Designing a minibinder against the flagellar export chaperone FliS

The target is FliS from Bacillota: MYATQKAYSQAGNAYKTNEIMTASAKKLVIMLYEGAVKFLKLAKLSMADGNIEKTHQSIVKAQNILTELMSTLNFEEGGDIAKNLMALYEYMYQKTIRANVEKNPEHLDEVITFLEDLRDTWNQL

The starting binder is: DDDDDLSSEDMRKLLEFVKRQLKEAAKILKSPGSPEAKERLKAFFEDLVKRFEAFIKRKKDEDEDEDD

Predicted structure:
């Protein structure tokens, strides 16, 4: 019930144990969404600096998070929710590819918007 | 061009639909009734947590020496 938050020490994070089922999922997913957003924003800054290597590295880190989100989906138990999340993650992944190839931050802006919307939704659950 | 616009619009609609699905699932988990639906949703969220915990533990282990 407290697995992930116990691993991080409950005192250090303010998350609490009694609502672990939804709170644990919420916090883990929010962490991944925020991590992906952070790397995509870093990629945008690196694009503005003309730093091709840092742009690529930052995009790959965001892509690794998207892949992890995809790999966590249980289609048998999640049904349509899992299917629709997969479709969204695949779309976002493809946009990060286009952003990296074209060096176009507008593709990253779209992905950031999607991730922030999902993060905010999970935070309301 | 038009396919890109339509695809982006379709994905935005899908995003709004998924947001509603997640809110409805949370509501089902909190309400009485539908024990089969609750069990499936509970399994989905529990499995999600377990897989993310494994991911985070793997990152933590990569930072530490592994016993040889």
């Amino acid at each position: 019930m407290y697995a992930t938050q116990k691993a991080y020490s409950q005192a250090g994070n303010a998350y609490k144990t009694n609502e672990i089922m939804t709170a644990s999922a919420k916090k883990l997913v929010i962490m991944l969404y925020e991590g992906a957003v952070k790397f995509l924003k870093l990629a945008k800054l690196s694009m503005a600096d003309g730093n091709i290597e840092k742009t690529h590295q930052s995009i790959v880190k965001a892509q690794n998070i998207l892949t992890e989100l995809m790999s966590t989906l249980n289609f048998e138990e999640g049904g349509d929710i899992a299917k629709n999340l997969m479709a969204l993650y695949e779309y976002m992944y493809q946009k990060t590819i286009r952003a990296n190839v074209e060096k176009n931050p507008e593709h990253l802006d779209e992905v950031i918007t999607f991730l922030e919307d999902l993060r905010d939704t999970w935070n309301q659950l | 061009d038009d396919d890109d616009d339509l695809s982006s619009e379709d994905m935005r609609k899908l995003l709004e639909f998924v947001k509603r699905q997640l809110k409805e699932a949370a509501k089902i988990l909190k309400s009485p009734g539908s024990p089969e639906a609750k069990e499936r949703l509970k399994a989905f969220f529990e499995d999600l947590v377990k897989r993310f915990e494994a991911f985070i533990k793997r990152k933590k282990d990569e930072d530490e020496d592994e016993d040889d």

Every structure and every effect on binding described here comes from computation, and none from experiment.

Mutant 1. L14Q/K19Y/D47S is predicted to bind far worse than the starting binder, which remains the working design. Originally, binder Leu14 lies against target Asn84 and Leu88, Lys19 forms a salt bridge with target Asp117, and Asp47 hydrogen-bonds to target Asn74. The mutant has no reliable placement, but giving up a hydrophobic contact and a charge pair together is plausibly costly.

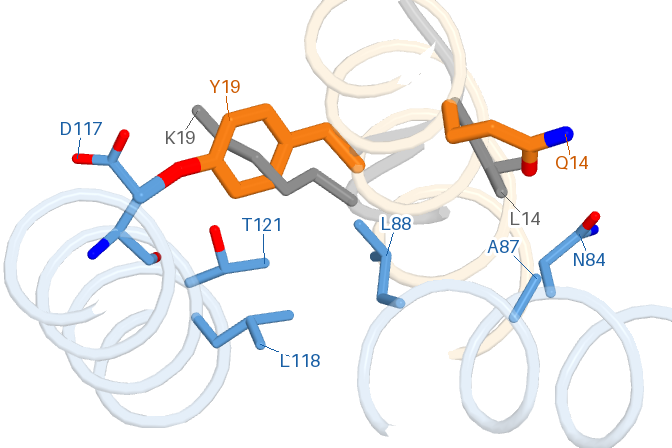
K19Y and L14Q near target Asn84, Leu88 and Asp117, with old side chains gray, new ones orange and target residues blue. The close-ups each come from a single predicted structure, whose polar contacts are dashed; the text counts only contacts that most of the models share.

Mutant 2. R12K/K42F/A43K performs about the same in silico and is not kept. Binder positions 12 and 43 still meet target Phe114 and Glu77, respectively, while Phe42 adds target Thr17 and Asn18 to the existing Met21 contact. The wider footprint brings no evident net gain.

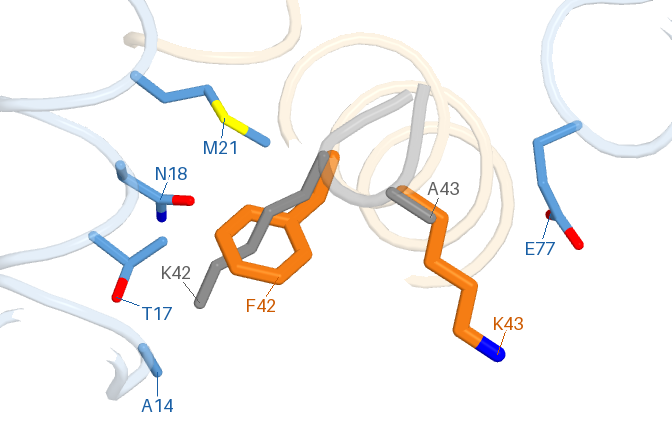
K42F and A43K with target Thr17, Asn18, Met21 and Glu77.

Mutant 3. L15F/A25G/F52V is disfavored by the calculation. In the working design, Leu15 sits among target Leu88, Phe114 and Leu118, and Phe52 covers a patch including target Leu28, Val29 and Leu32. The mutant's placement is uncertain: phenylalanine may crowd the first site, valine may underfill the second, or glycine may loosen the binder's first helix.

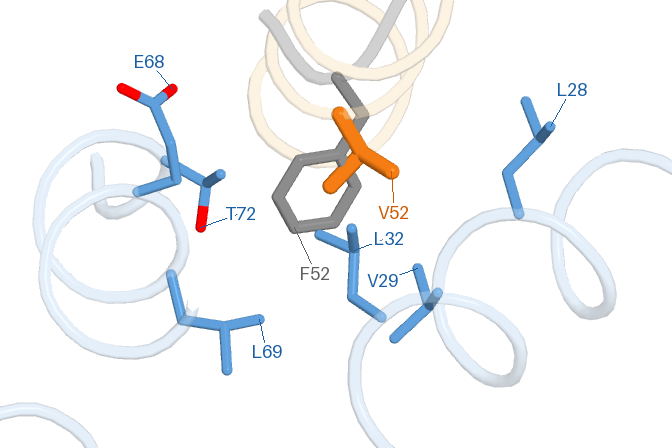
F52V with target Leu28, Val29, Leu32, Leu69 and Thr72.

Mutant 4. S7L/Q21W/E46I underperforms in silico, and its bound geometry is unresolved. It replaces binder Gln21, which touches target Ile81 and hydrogen-bonds to Asn84, and binder Glu46, which rests on target Met21. Binder Ser7 only grazes the target. Tryptophan's bulk or the loss of the glutamate could be responsible.

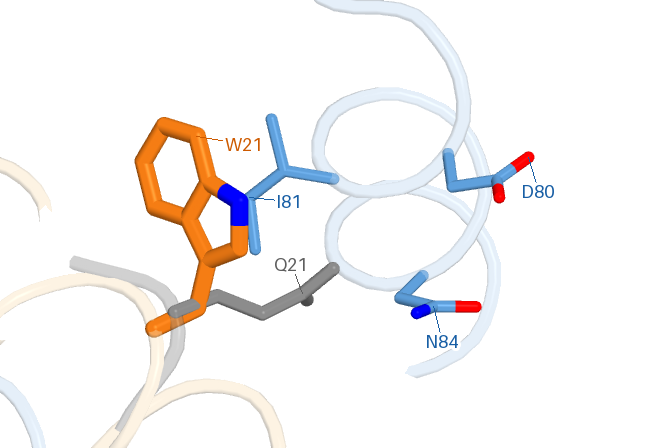
Q21W with target Asp80, Ile81 and Asn84.

Mutant 5. A25E/E46D/I56R is less likely to bind, by the model. Binder Ala25 and Ile56 normally brush hydrophobic target residues, Ile81 for the former and Leu28 and Met31 for the latter. Charges may suit those surroundings poorly, and a shorter Asp46 may miss target Met21, though no dependable structure confirms either idea.

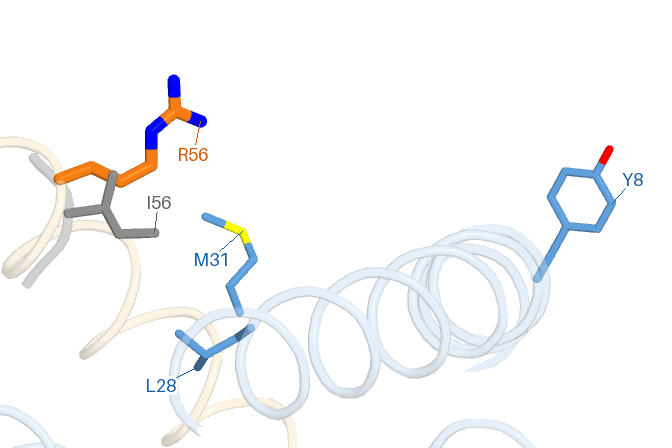
I56R with target Tyr8, Leu28 and Met31.

Mutant 6. With V18N/K30I/E53N, predicted binding is much worse and no clear complex emerges. Binder Val18 nestles against target Asn84, Leu85 and Leu88 in the working design, whereas Lys30 and Glu53 hardly reach the target. A polar amide facing those leucines is the likeliest problem.

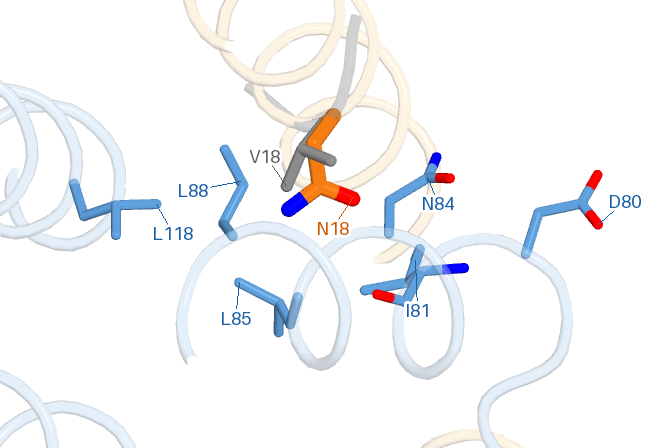
V18N with target Asn84, Leu85 and Leu88.

Mutant 7. L15F/V18S/E53V is strongly disfavored by the calculation and cannot be placed with confidence. Binder Leu15 and Val18 both ordinarily contact target Leu88. Another large loss with a polar residue at position 18 suggests that this site needs a hydrophobic side chain, although Phe15 may contribute.

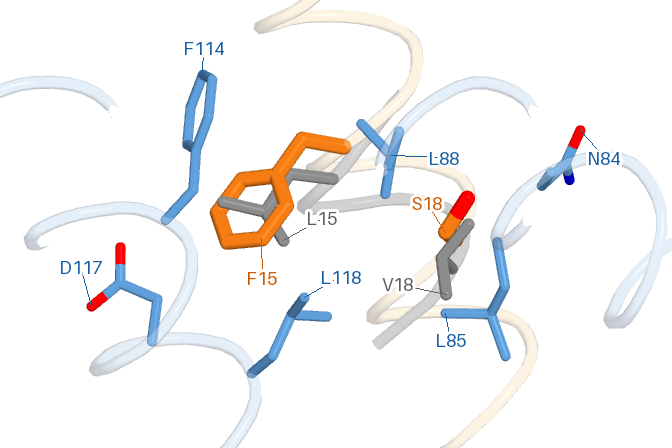
L15F and V18S with target Leu85, Leu88, Phe114 and Leu118.

Mutant 8. R12H/L14Y/E46L is predicted to bind worse. The original binder residues lean on target Phe114 (position 12), Asn84 and Leu88 (position 14), and Met21 (position 46); the new contacts are unknown. Tyrosine may be too large for the leucine's site. Every replacement of Glu46 so far accompanies a loss, but always alongside other substitutions.

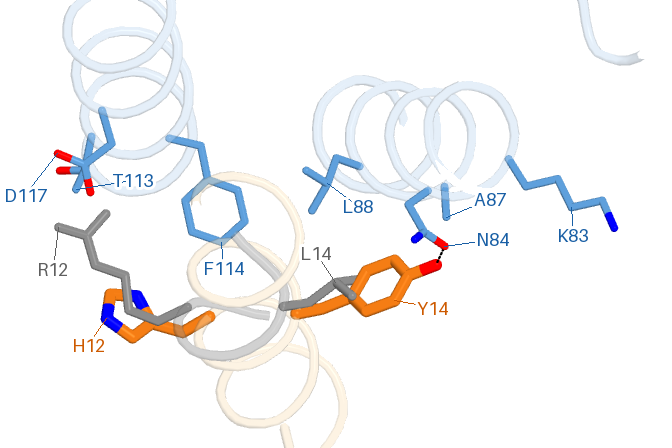
L14Y and R12H with target Asn84, Leu88 and Phe114.

Mutant 9. A43R/F44Y/D47E underperforms the working design in silico. Binder Arg43 gains a salt bridge to target Glu77, but Tyr44 loses the phenylalanine's contacts with target Leu73 and Ile81, and Glu47 drops the hydrogen bond to target Asn74. The new charge pair apparently cannot repay those losses.

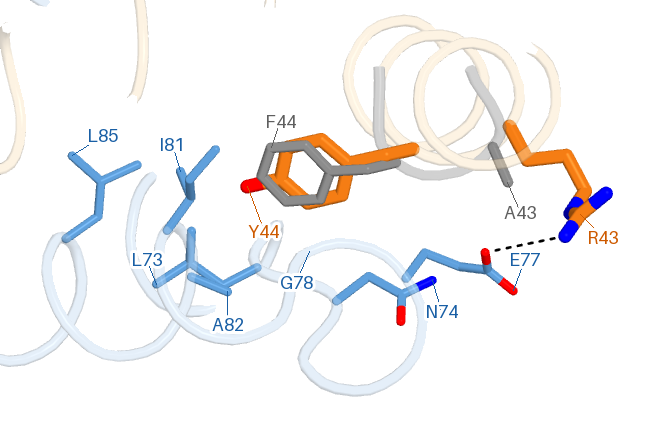
F44Y and A43R with target Leu73, Asn74, Glu77 and Ile81.

Mutant 10. V49A/F52I/D68Q is predicted to bind far better and becomes the working design. Binder Ala49 keeps target Ser24 and Ala25 but releases Leu28; binder Ile52 keeps target Leu28, Val29, Leu32 and Thr72 but releases Leu69. Binder Glu53 and Ile56 now settle onto target Leu28 and Met31, respectively, suggesting that smaller side chains let the second helix seat more closely. Binder Gln68 makes no lasting contact, though no substitution is tested alone.

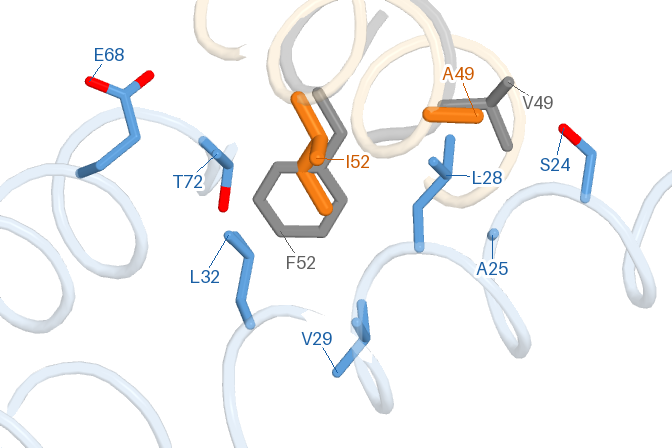
F52I and V49A with target Ser24, Ala25, Leu28, Val29 and Leu32.

Mutant 11. E16R/K30L/F44H is far less likely to bind, by the model, and has no trustworthy placement. It removes binder Glu16 from beside the like-charged target Asp117, but also replaces binder Phe44, which spans target Leu73, Asn74, Glu77, Gly78 and Ile81. A smaller, more polar histidine there probably outweighs any electrostatic relief.

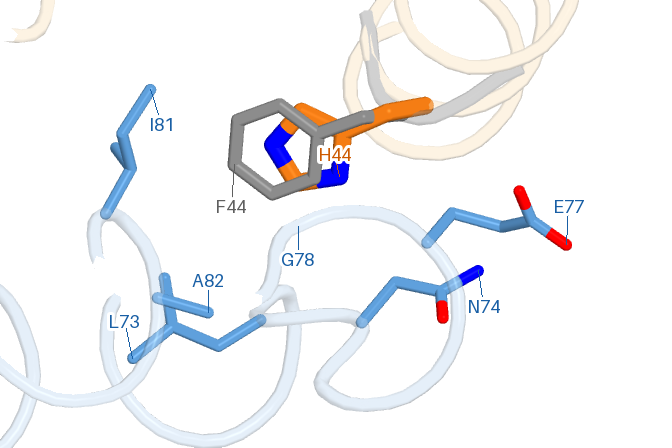
F44H with target Leu73, Glu77, Gly78 and Ile81.

Mutant 12. L6Y/R51K/I52L leaves predicted binding about unchanged and is set aside. Binder Leu52 reaches the same target residues as isoleucine, so either shape seems acceptable. Binder Lys51 stays on target Thr72 without arginine's hydrogen bonds to the Ser71 and Leu73 backbone, and position 6 remains off the interface.

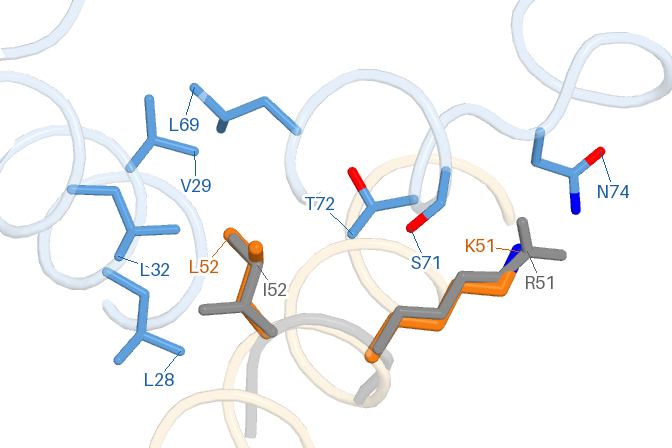
I52L and R51K with target Leu28, Val29, Leu32 and Thr72.

Mutant 13. The calculation neither favors nor disfavors S8P/R51I/D63G, so the working design stands. Binder Pro8 loses serine's hydrogen bond to target Glu110, and Ile51 lies against target Ser71 and Thr72 without bonding to the backbone. Those hydrogen bonds appear dispensable.

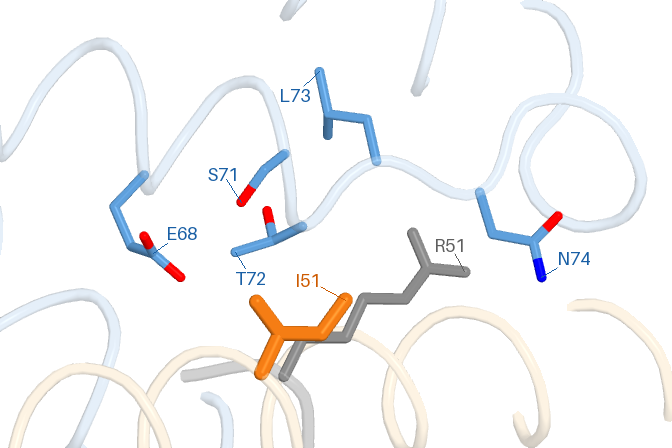
R51I with target Ser71, Thr72 and Leu73.

Mutant 14. L6K/R51K/D67L outperforms the working design in silico and replaces it. Binder Lys51 retains target Thr72 but gives up the backbone hydrogen bonds, and binder Lys23 loses its bond to target Gln124. Positions 6 and 67 have no stable target partner before or after. The contacts do not explain the gain.

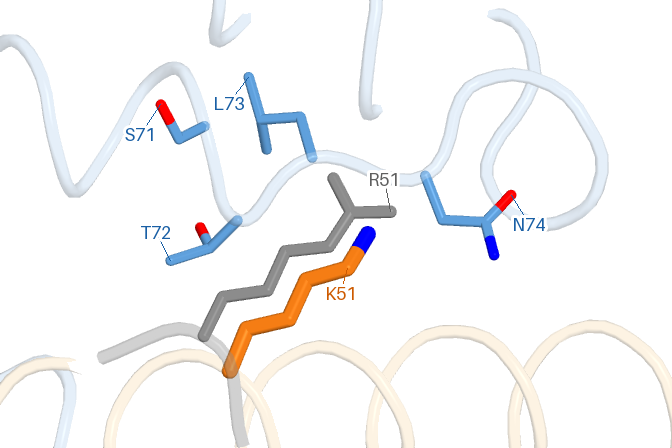
R51K with target Ser71, Thr72, Leu73 and Asn74.

Mutant 15. F17E/Q21L/E66D is about as likely to bind, by the model, and is not adopted. Binder Leu21 keeps target Ile81 and trades the Asn84 hydrogen bond for contact with target Asp80, while position 17 still only skims Asn84. The glutamine's bond therefore seems unnecessary.

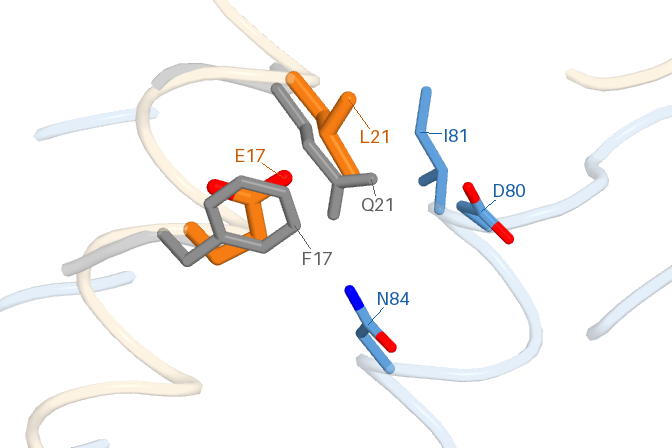
Q21L and F17E with target Asp80, Ile81 and Asn84.

Mutant 16. S34P/L48I/K60L comes out roughly level in silico and is not carried forward. Binder Ile48 holds target Thr72 but loses leucine's contacts with target Val29 and Trp122; positions 34 and 60 stay out of contact. Hydrogen bonds from binder Lys23 and Lys51 to target Gln124 and Ser71, respectively, may compensate.

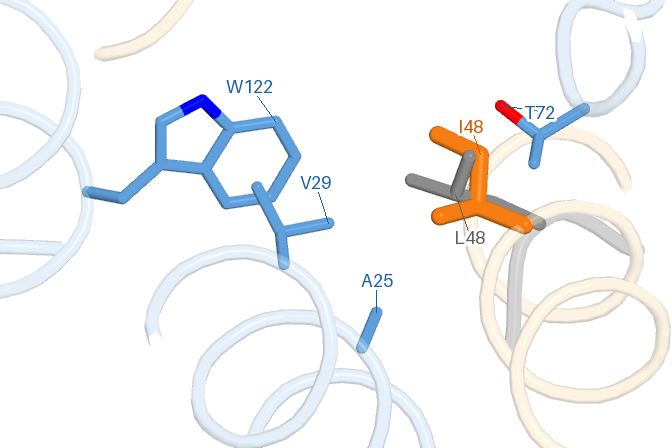
L48I with target Val29, Thr72 and Trp122.

Mutant 17. S7W/L22Q/K23Q underperforms by a wide margin in silico, with no well-defined complex. In the working design, Leu22 fits against target Thr121, Trp122 and Leu125, and Lys23 also touches target Thr121. Burying a polar glutamine in the leucine's largely hydrophobic site is the most plausible cause.

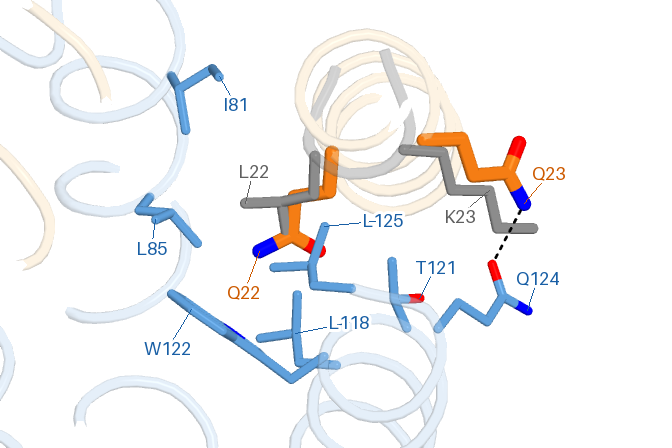
L22Q and K23Q with target Thr121, Trp122 and Leu125.

Mutant 18. M11R/L22F/F55M is predicted to bind about equally well and is not kept. Binder Phe22 preserves the leucine's partners and adds target Ile81 and Leu85, although binder Val18 loses Leu85. Binder Arg11 retains target Tyr91 and Phe114 but not Leu88, and binder Met55 retains target Leu32 and Glu68. Position 22 seems to accept extra bulk if it is hydrophobic.

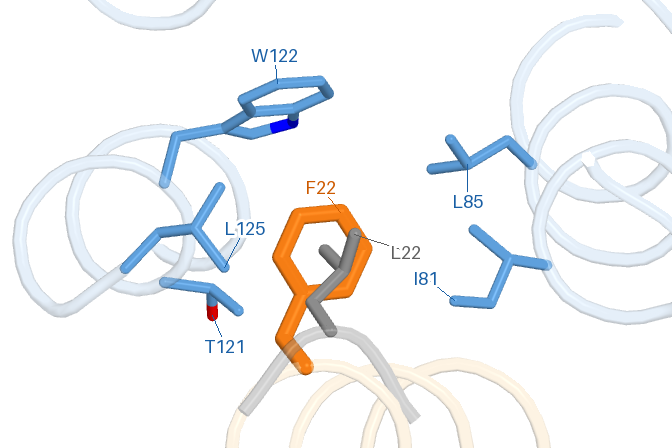
L22F with target Ile81, Leu85, Thr121, Trp122 and Leu125.

The best design overall is mutant 14, which carries L6K/V49A/R51K/F52I/D67L/D68Q and is predicted to bind far better than the start, with a confidently modelled interface. Its sequence is: DDDDDKSSEDMRKLLEFVKRQLKEAAKILKSPGSPEAKERLKAFFEDLAKKIEAFIKRKKDEDEDELQ

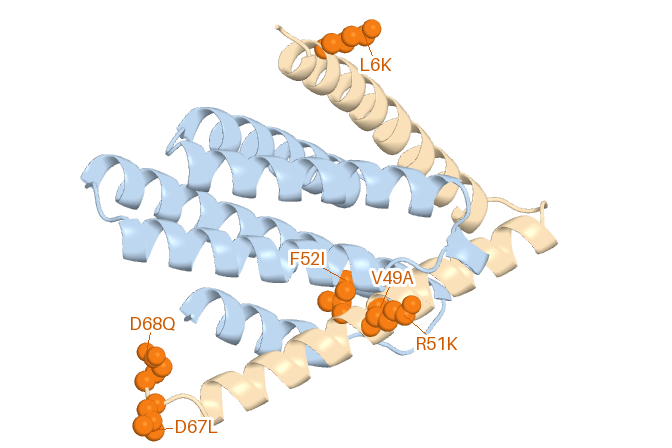
The final complex, with the target pale blue, the binder pale orange and side chains that differ from the start as orange spheres.

Against FliS, the predictions favor two helices with well-fitted hydrophobic faces, though every preference is inferred from grouped substitutions. On the binder's first helix, Leu14, Leu15 and Val18 cover the target surface around Leu85, Leu88 and Phe114 and appear best kept aliphatic. Leucine or phenylalanine at position 22 serves target Trp122 and Leu125, and binder Lys19 pairs with target Asp117.

On the second helix, the predictions favor Phe44 against target Leu73 and Ile81, and a small residue at 49, facing target Ser24 and Ala25, combined with isoleucine or leucine at 52 against target Leu28, Val29 and Leu32. Binder Glu46 and Asp47 are prudent to retain, while the hydrogen bonds from positions 8, 21 and 51 seem negotiable. The main things to avoid are polar residues at 18 and 22, more polar rings at 44, and trading hydrophobic packing for a better charge match.